Designing a nanobody against a Rhodococcus ASCH domain-containing protein

The target, an ASCH domain-containing protein from Rhodococcus: MTGSETSTAPTRESVTVVTIDHRHGTTVTAHRTEQGAERALHDHATTWWHELADDPGPIPDEPSAAIEEYFARHPSDFRTTEVVELLD

The starting nanobody: EVQLAESGGGLVEPGGSLRLSCAASGRGVRILRMGWGRQAPGKQRELVATISSRGIIKYVDSVKGRFTISRDNAKNTVYLQMNSLKPEDTAVYYCNALYLDGSGEFLASWGQGTQVTVSS

Predicted complex (target, then binder):
């Protein structure tokens, strides 16, 4: 009998919450992994890359580099990343 | 949804003090942290102080030592005590909340803002 209880035991969990403030609104997403949080930031950066300049240049291939460049260069967007514990 | 009501802004001389208040309301929500952002004309909005439901406090360097965030959990209210105000603190100050709604979705709200002007 393999453990049919490969089910996750209850644990105290945290999530990474990404808040992105863009001139059209604030988005909030929660992610169980750093990769998910990075994906959300990367999706935003690539979607709005054109706002960096009339000719903004190429998007870096590495997602973390694209994210860093986007938020460093964007005139008004900012992001926050928080680890939030799921306890009160 | 969380509704936020700010108050306490005004005109003050350099070196003066102001105390901002923000009351949060909403049914079926769990507030995870509250904070204050500010936006001066022609500048990006920045979060300047946050306080989590567990009492974890963070400030940006430009206000550290001058601003103090606190909360009254019974009233779902946060305060920002702003001391030693400088002209560069002039901005609209917005209350901000990060919360879970009734379905467990993470959401954020901003208040409508309160003007702080530091001028002689």
């Amino acid at each position: 009998m393999t453990g049919s209880e490969t089910s996750t035991a209850p644990t105290r969990e945290s999530v990474t919450v990404v808040t992105i403030d863009h001139r059209h609104g604030t988005t909030v997403t929660a992610h169980r992994t750093e990769q998910g949080a990075e994906r959300a930031l990367h999706d935003h950066a690539t979607t709005w890359w054109h706002e960096l300049a009339d000719d903004p240049g190429p998007i870096p291939d590495e997602p973390s580099a694209a994210i860093e460049e986007y938020f460093a260069r964007h005139p008004s967007d900012f992001r926050t990343t928080e680890v939030v514990e799921l306890l009160d | 949804e969380v509704q936020l009501a700010e108050s306490g802004g005004g005109l003050v001389e350099p070196g003066g003090s102001l105390r901002l208040s923000c009351a949060a309301s909403g049914r079926g929500v769990r507030i995870l942290r509250m904070g204050w952002g500010r936006q001066a004309p022609g500048k990006q909005r920045e979060l300047v102080a946050t306080i989590s439901s567990r009492g974890i406090i963070k400030y940006v360097d430009s206000v550290k030592g001058r601003f103090t965030i606190s909360r009254d959990n019974a009233k779902n209210t946060v305060y920002l005590q702003m001391n030693s105000l400088k002209p560069e603190d002039t901005a609209v100050y917005y209350c901000n909340a990060l919360y879970l709604d009734g379905s467990g979705e993470f959401l954020a709200s901003w208040g409508q803002g309160t003007q702080v002007t530091v001028s002689s």

The site of interest lies mostly on the target's strands, where nonpolar Val15, Val17, Val28, Ala30 and Phe78 mix with polar Thr19 and Thr80 and acidic Asp21, Glu82 and Glu85. Helix residues such as Phe71 and loop residues such as Arg12, Leu86, Leu87 and Asp88 complete it.

All structures and binding outcomes here are computational estimates, and none has been measured. Residues are numbered sequentially along each chain, without an antibody numbering scheme. Each round makes a replacement in the reference, the best design so far, and compares the two. We begin with a nanobody that has no reliable placement on the target.

Round 1. Problem: Phe106Ile exchanges an aromatic ring in CDR3, the binder's third binding loop, for a branched aliphatic side chain. How does it fare? Solution: It ranks lower, and the reference stays. Both residues are hydrophobic, so size or shape may matter, but neither design is placed reliably enough to identify a lost contact.

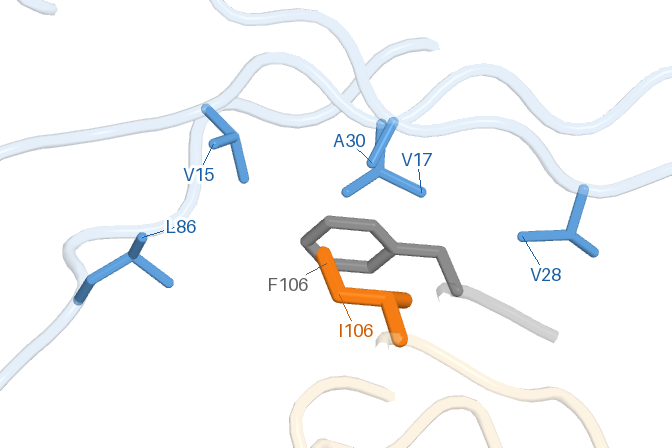
Phe106Ile is shown with the old side chain in gray, the new one in orange, and target Val15, Val17, Val28, Ala30 and Leu86 in blue. In every panel, a dashed line is a polar contact in that particular model; the discussion ignores those that don't recur across predictions.

Round 2. Problem: What follows from Arg33Lys in the binder's CDR1? Solution: The variant is inferior by the score and is set aside. Lysine keeps the positive charge but lacks arginine's broad, hydrogen-bonding guanidinium group. That difference may count, although we have no dependable pose in which to check.

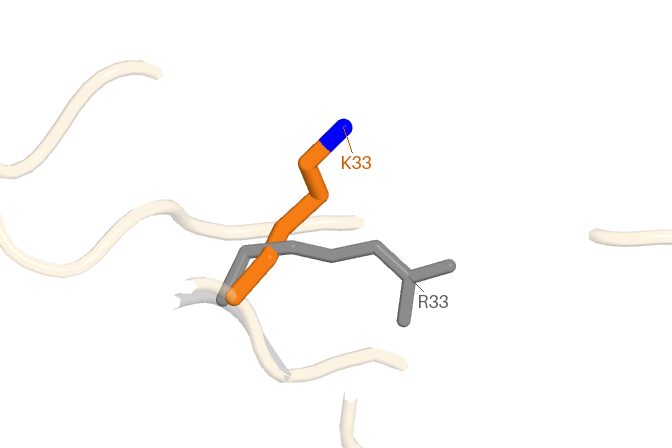
Arg33Lys is shown with the old binder laid onto the new pose and no target residue near enough to draw.

Round 3. Problem: Leu98Phe brings an aromatic ring into the binder's CDR3. What is the effect? Solution: The design is predicted to bind worse, so leucine remains. A larger, flatter side chain may fit poorly here, but with both placements uncertain, this is only a guess.

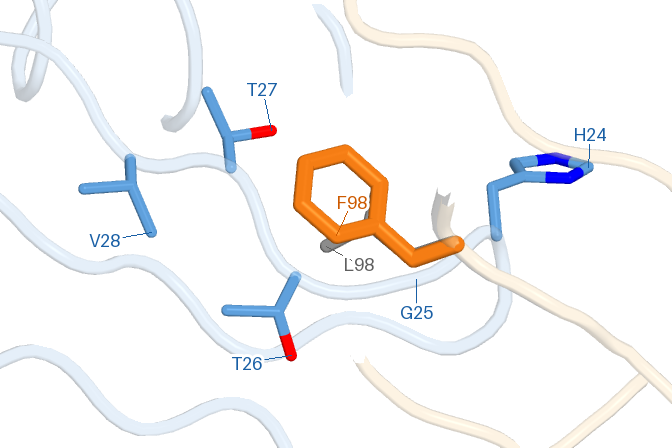
Leu98Phe appears beside target His24 through Val28, with the old binder laid onto the new pose.

Round 4. Problem: Arg54Lys trades one positive side chain for another in the binder's CDR2. Where does it rank? Solution: It is about level with the reference, which we keep. Neither version settles convincingly on the target, so contacts cannot explain the tie.

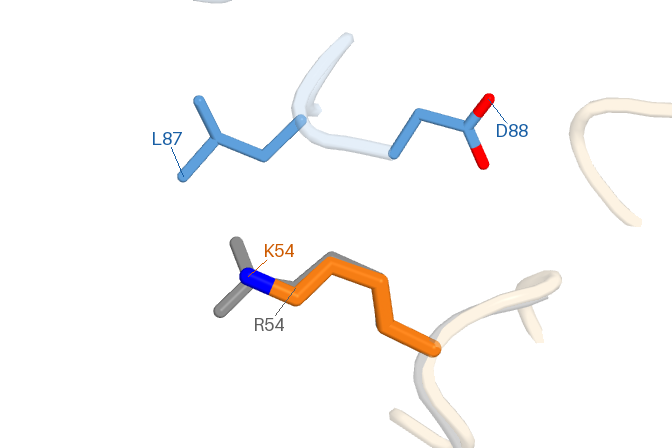
Arg54Lys appears with target Leu87 and Asp88, with the old binder overlaid on the new pose.

Round 5. Problem: How does Phe106His, which gives the binder's CDR3 a smaller and more polar ring, compare? Solution: It ranks lower and is dropped. The poses remain uncertain, but we can infer that having a ring is not enough to stand in for phenylalanine.

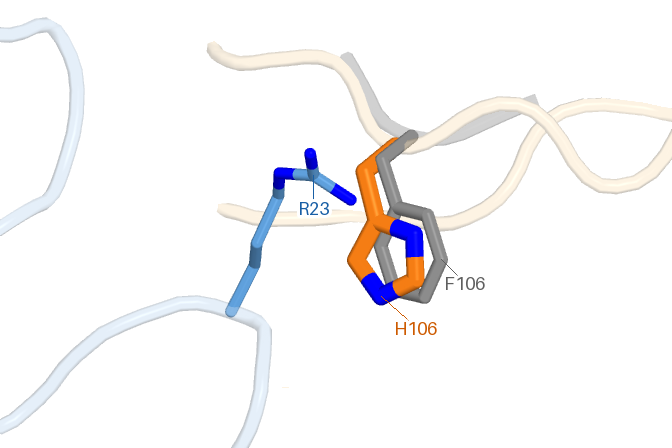
Phe106His is drawn near target Arg23, with the old binder superimposed on the new pose.

Round 6. Problem: Phe106Tyr adds a hydroxyl to the same binder ring. What happens? Solution: Predicted binding is worse, and Phe106 stays. There are no trustworthy contacts to consult. Taken together, isoleucine, histidine and tyrosine suggest that this position prefers a side chain that is both aromatic and wholly nonpolar.

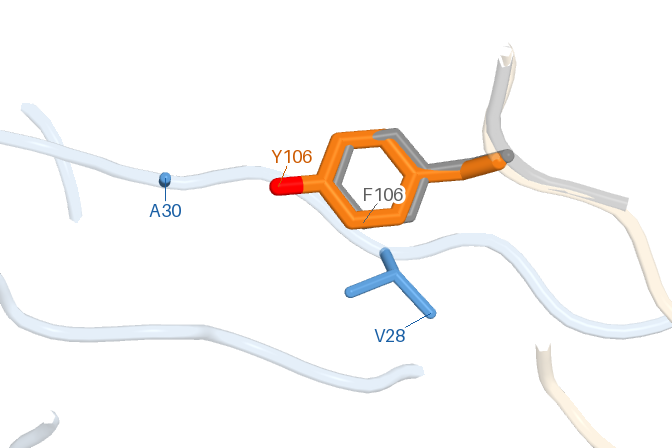
Phe106Tyr is shown with target Val28 and Ala30, with the old binder laid onto the new pose.

Round 7. Problem: Ser53His replaces a small hydroxyl side chain in the binder's CDR2 with an imidazole ring. How does the design respond? Solution: It ranks higher and becomes the reference. The nanobody now has a credible pose, so we can begin to read its contacts. His53 itself makes no consistent contact with the target, however, which leaves the gain unexplained. An indirect effect on loop shape is one possibility.

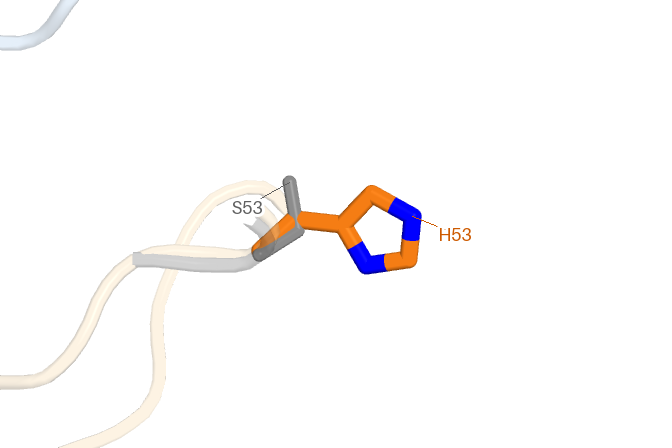
Ser53His is shown with the old binder overlaid on the new pose and no target residue within drawing range.

Round 8. Problem: With His53 carried forward, what comes of Ser103Gly in the binder's CDR3? Solution: The variant is far inferior by the score and is discarded. Ser103 has no lasting contact with the target, yet without it the pose becomes unreliable. Since contacts do not explain this, we might suspect that glycine's extra backbone freedom unsettles the loop.

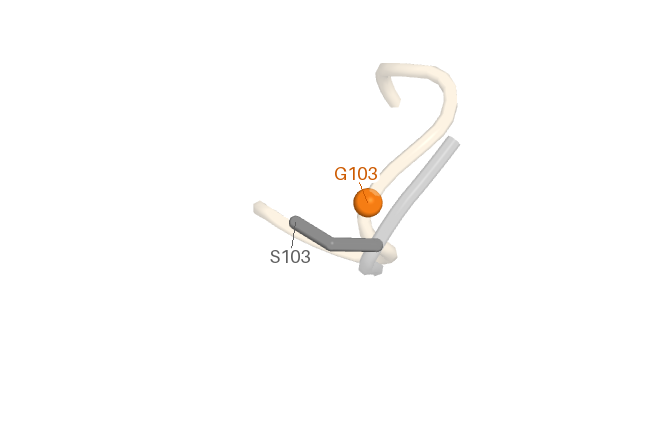
Ser103Gly is laid onto the reference pose, with no target residue close enough to show.

Round 9. Problem: Leu98Asn puts an amide in place of a hydrocarbon of similar size in the binder's CDR3. What is the result? Solution: It ranks far lower, and Leu98 is retained. In the reference, leucine rests against target Val17, while the variant cannot be placed with confidence. A valine side chain offers an amide no hydrogen-bond partner, so the loss of hydrophobic packing is a likely cause.

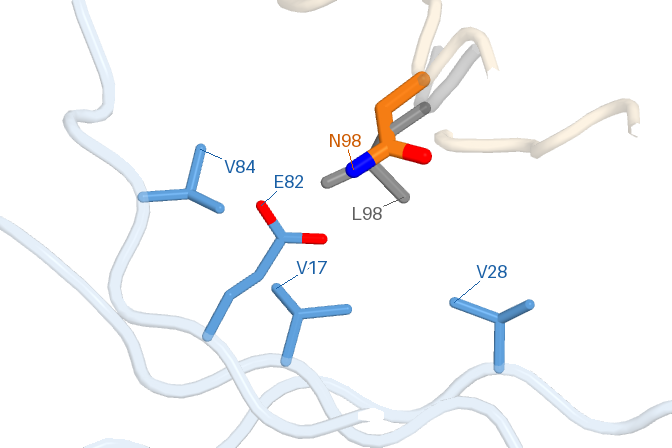
Leu98Asn is laid onto the reference pose among target Val17, Val28, Glu82 and Val84.

Round 10. Problem: What does Arg33Gly do in the binder's CDR1? Solution: The design is predicted to bind far worse, so the reference stands. Arg33 lies against target Glu82 and forms a salt bridge with it. Glycine can supply neither interaction, and the variant has no dependable pose. Because lysine also ranks lower in the starting design, arginine's reach and geometry probably matter along with its charge.

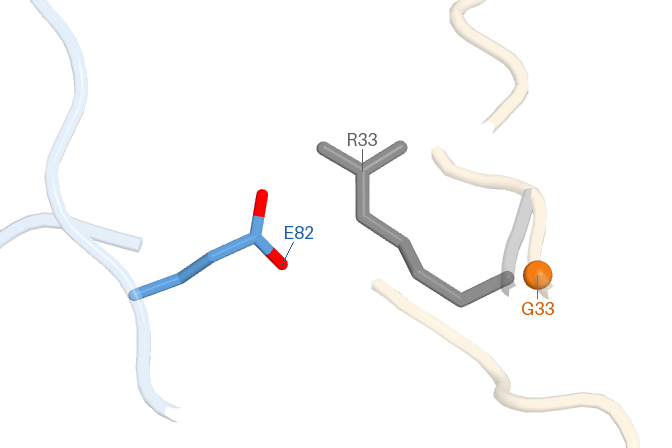
Arg33Gly is overlaid on the reference pose beside target Glu82.

Round 11. Problem: Arg54Ser puts a short, neutral side chain in the binder's CDR2. How does it compare? Solution: The ranking is essentially unchanged, and we keep Arg54. Its salt bridge with target Glu85 gives way to a faint touch between serine and target Leu87. That bridge apparently adds little overall, a reminder that a charge pair seen in a model need not be important.

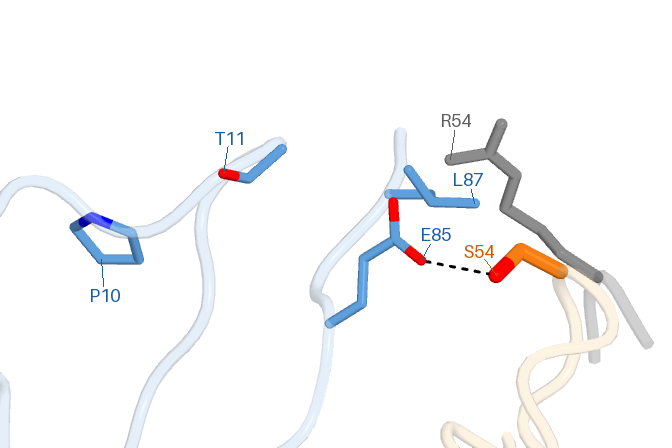
Arg54Ser is shown with target Pro10, Thr11, Glu85 and Leu87.

Round 12. Problem: Where does Arg54Thr, with a branched hydroxyl side chain at that binder position, come out? Solution: It roughly ties with the reference and is not adopted. The salt bridge to target Glu85 disappears, and threonine only grazes Glu85 and Leu87. With lysine, serine and threonine all comparable to arginine, neither charge nor length seems essential here.

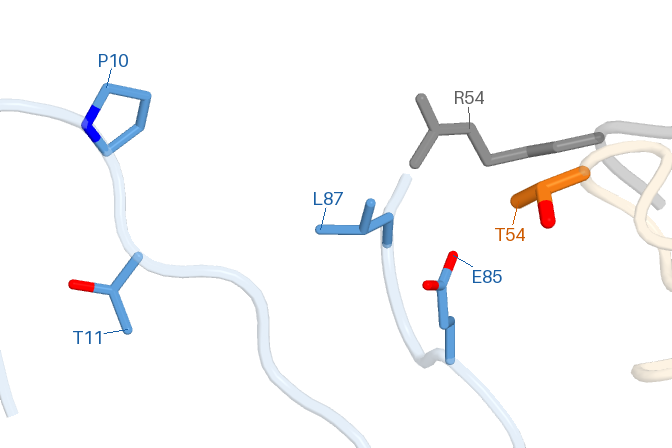
Arg54Thr appears alongside target Pro10, Thr11, Glu85 and Leu87.

Round 13. Problem: Ile56Val shortens a side chain in the binder's CDR2 by one carbon. What follows? Solution: Predicted binding is about the same, and the reference is kept. Isoleucine merely brushes target Glu85, and valine makes no persistent contact. The position seems to lie at the margin of the interface, where so small a trim costs little.

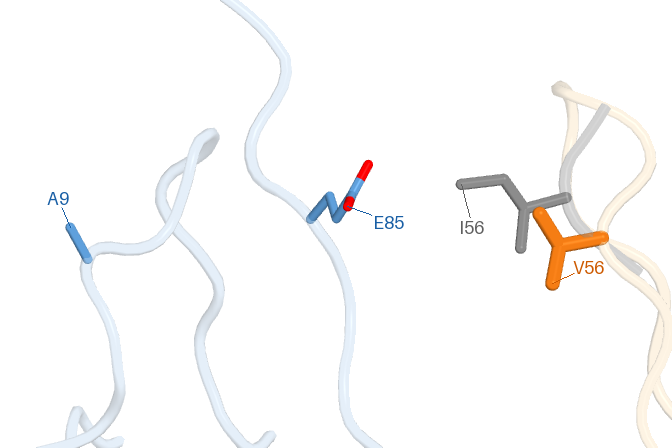
Ile56Val is drawn with target Ala9 and Glu85.

Round 14. Problem: Arg30His places a shorter, mostly neutral side chain in the binder's CDR1. How does it fare? Solution: It is inferior by the score, so Arg30 stays. Arginine makes only glancing contact with target Leu87, yet the histidine variant lacks a reliable placement. So light a contact hardly explains the result, though positive charge may help against this acidic target.

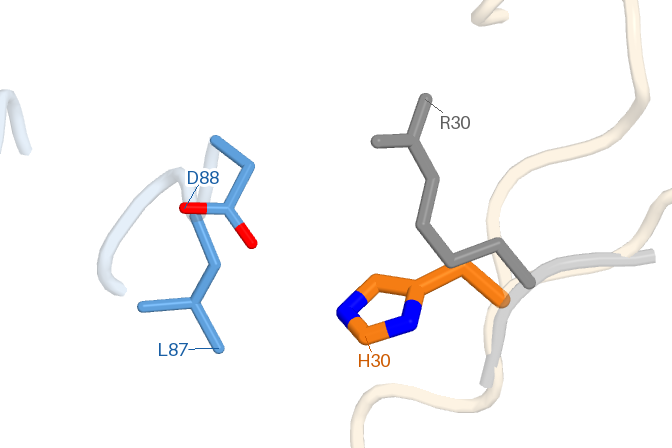
Arg30His is shown near target Leu87 and Asp88.

Round 15. Problem: What is the effect of Phe106Val, a small branched hydrocarbon in the binder's CDR3? Solution: The variant ranks far lower and is rejected. Phe106 nestles against target Val17, Val28, Ala30 and Leu86, whereas the valine design has no convincing pose. The ring plausibly spans a hydrophobic patch that valine and isoleucine cannot cover, and that suits the polar groups of histidine and tyrosine poorly.

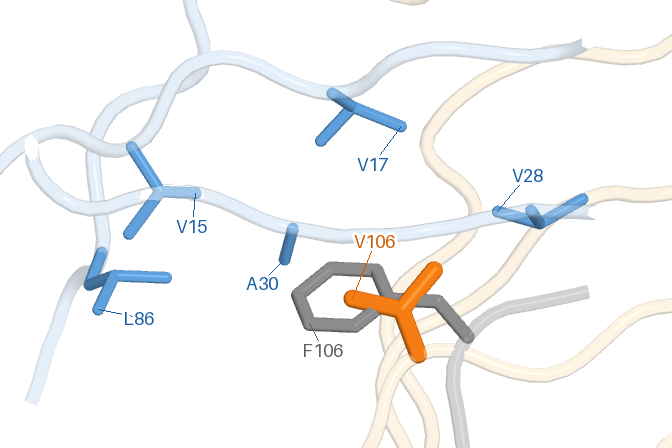
Phe106Val appears among target Val15, Val17, Val28, Ala30 and Leu86.

Round 16. Problem: Ala108Phe exchanges a methyl group in the binder's CDR3 for an aromatic side chain. What happens? Solution: The design is far superior by the score and becomes the reference. Alanine only skims target Thr19 and Val28, while phenylalanine packs against Thr19, whose methyl group offers a nonpolar surface. The framework contacts shift too. Binder Leu47 now packs against target Phe78, binder Arg45 ceases to do so, and binder Trp110 gains a hydrogen bond to target Asp21. We may infer that the ring fills spare room and slightly reseats the nanobody, so the gain may extend beyond its own contact.

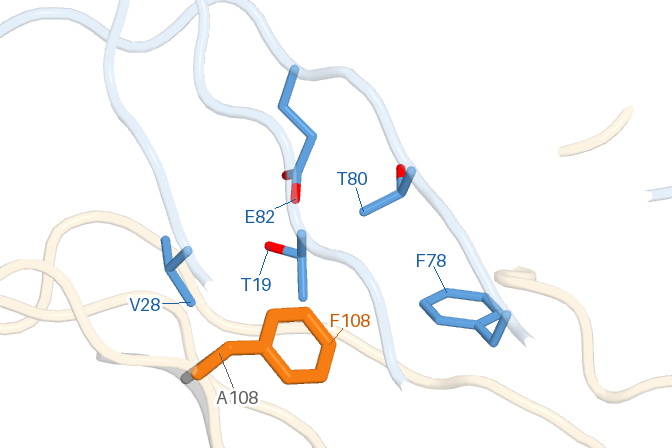
Ala108Phe is shown with target Thr19, Val28, Phe78, Thr80 and Glu82.

Round 17. Problem: With His53 and Phe108 carried forward, how does Arg30Tyr in the binder's CDR1 compare? Solution: Predicted binding is far worse, and arginine is kept. Arg30 lightly touches target Leu87 and Asp88, and with tyrosine the placement becomes uncertain. These contacts are slight for so large an effect. Attraction to the target's acidic end, or poor tolerance of rings, would fit both the histidine and tyrosine results.

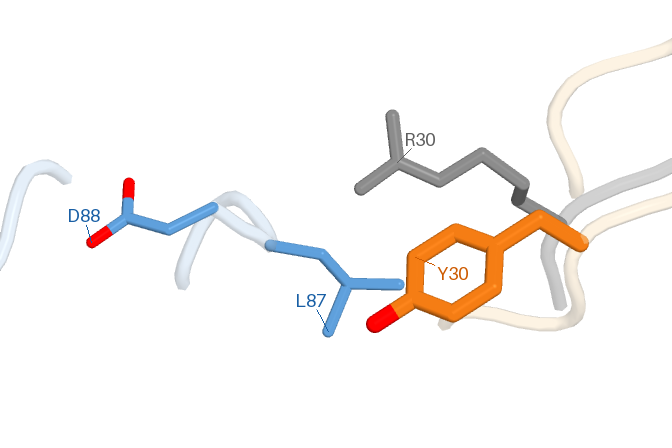
Arg30Tyr is laid onto the reference pose near target Leu87 and Asp88.

Round 18. Problem: What does Leu98Phe do in the binder's CDR3 when made in the present reference? Solution: It ranks far lower and is set aside. Leucine still sits against target Val17, while the variant has no trustworthy pose. Phenylalanine thus falls short in two backgrounds. Together with asparagine, it suggests a space that calls for a nonpolar side chain of about leucine's size and shape.

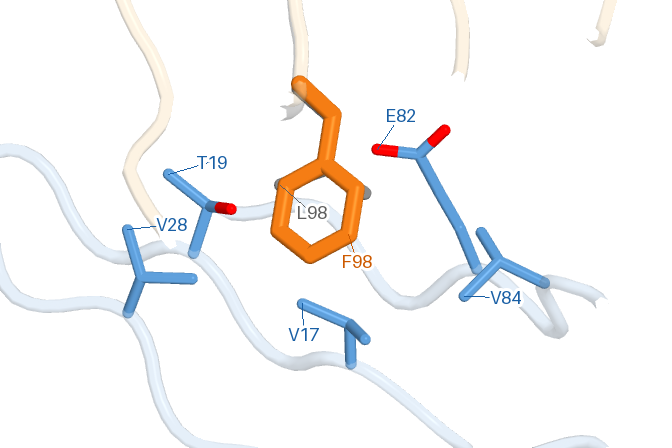
Leu98Phe is overlaid on the reference pose with target Val17, Thr19, Val28, Glu82 and Val84.

Round 19. Problem: Phe108Asp introduces a short, acidic side chain into the binder's CDR3. Where does it rank? Solution: It is far inferior by the score, and Phe108 remains. The ring that packs against target Thr19 is gone, and the nanobody can no longer be placed reliably. Like alanine, aspartate probably lacks the necessary nonpolar bulk, and its charge may also be unwelcome near target Asp21 and Glu82.

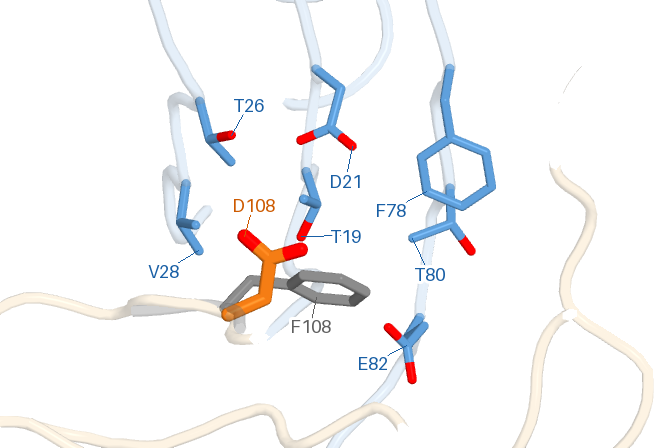
Phe108Asp is laid onto the reference pose among target residues including Thr19, Asp21, Phe78 and Glu82.

The best design overall carries Ser53His and Ala108Phe: EVQLAESGGGLVEPGGSLRLSCAASGRGVRILRMGWGRQAPGKQRELVATISHRGIIKYVDSVKGRFTISRDNAKNTVYLQMNSLKPEDTAVYYCNALYLDGSGEFLFSWGQGTQVTVSS

It ranks far higher than the starting nanobody, and its interface is predicted with moderate confidence.

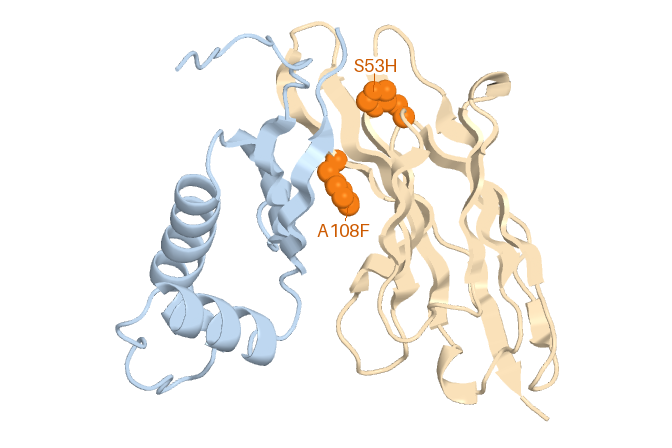
The whole final complex shows the target in pale blue, the binder in pale orange, and the changed side chains, His53 and Phe108, as orange spheres.

What, then, does this target want from a binder? The predictions favor a CDR3 that lays well-fitted hydrophobic side chains across the target's strands. Binder Leu98 meets target Val17, Phe106 covers target Val15, Val17, Val28, Ala30 and Leu86, and Phe108 rests on target Thr19. In CDR1 they favor Arg33, paired with target Glu82.

The modelled framework extends this surface, although no round tests it directly. Binder Gln44 hydrogen-bonds to the backbone of target Phe71 and His74, and binder Leu47 lies against target Phe78 and Thr80. Binder Trp110 meets the same Phe78 and hydrogen-bonds to target Asp21.

In CDR2, histidine is favored over serine at position 53. It packs against target Glu85 and Leu87 in the final model, though it lacks those contacts when first introduced. Position 56 accepts valine, and position 54 accepts lysine, serine or threonine. In the final model, binder Arg54 pairs with target Glu85 but also lies near target Arg12, whose like charge may offset the benefit.

The predictions argue against an aliphatic or more polar residue at binder position 106, an amide or aromatic ring at 98, and a small or acidic residue at 108. They also disfavor giving up arginine at 33 or 30, or putting glycine at 103, even though Arg30 and Ser103 show little or no contact with the target.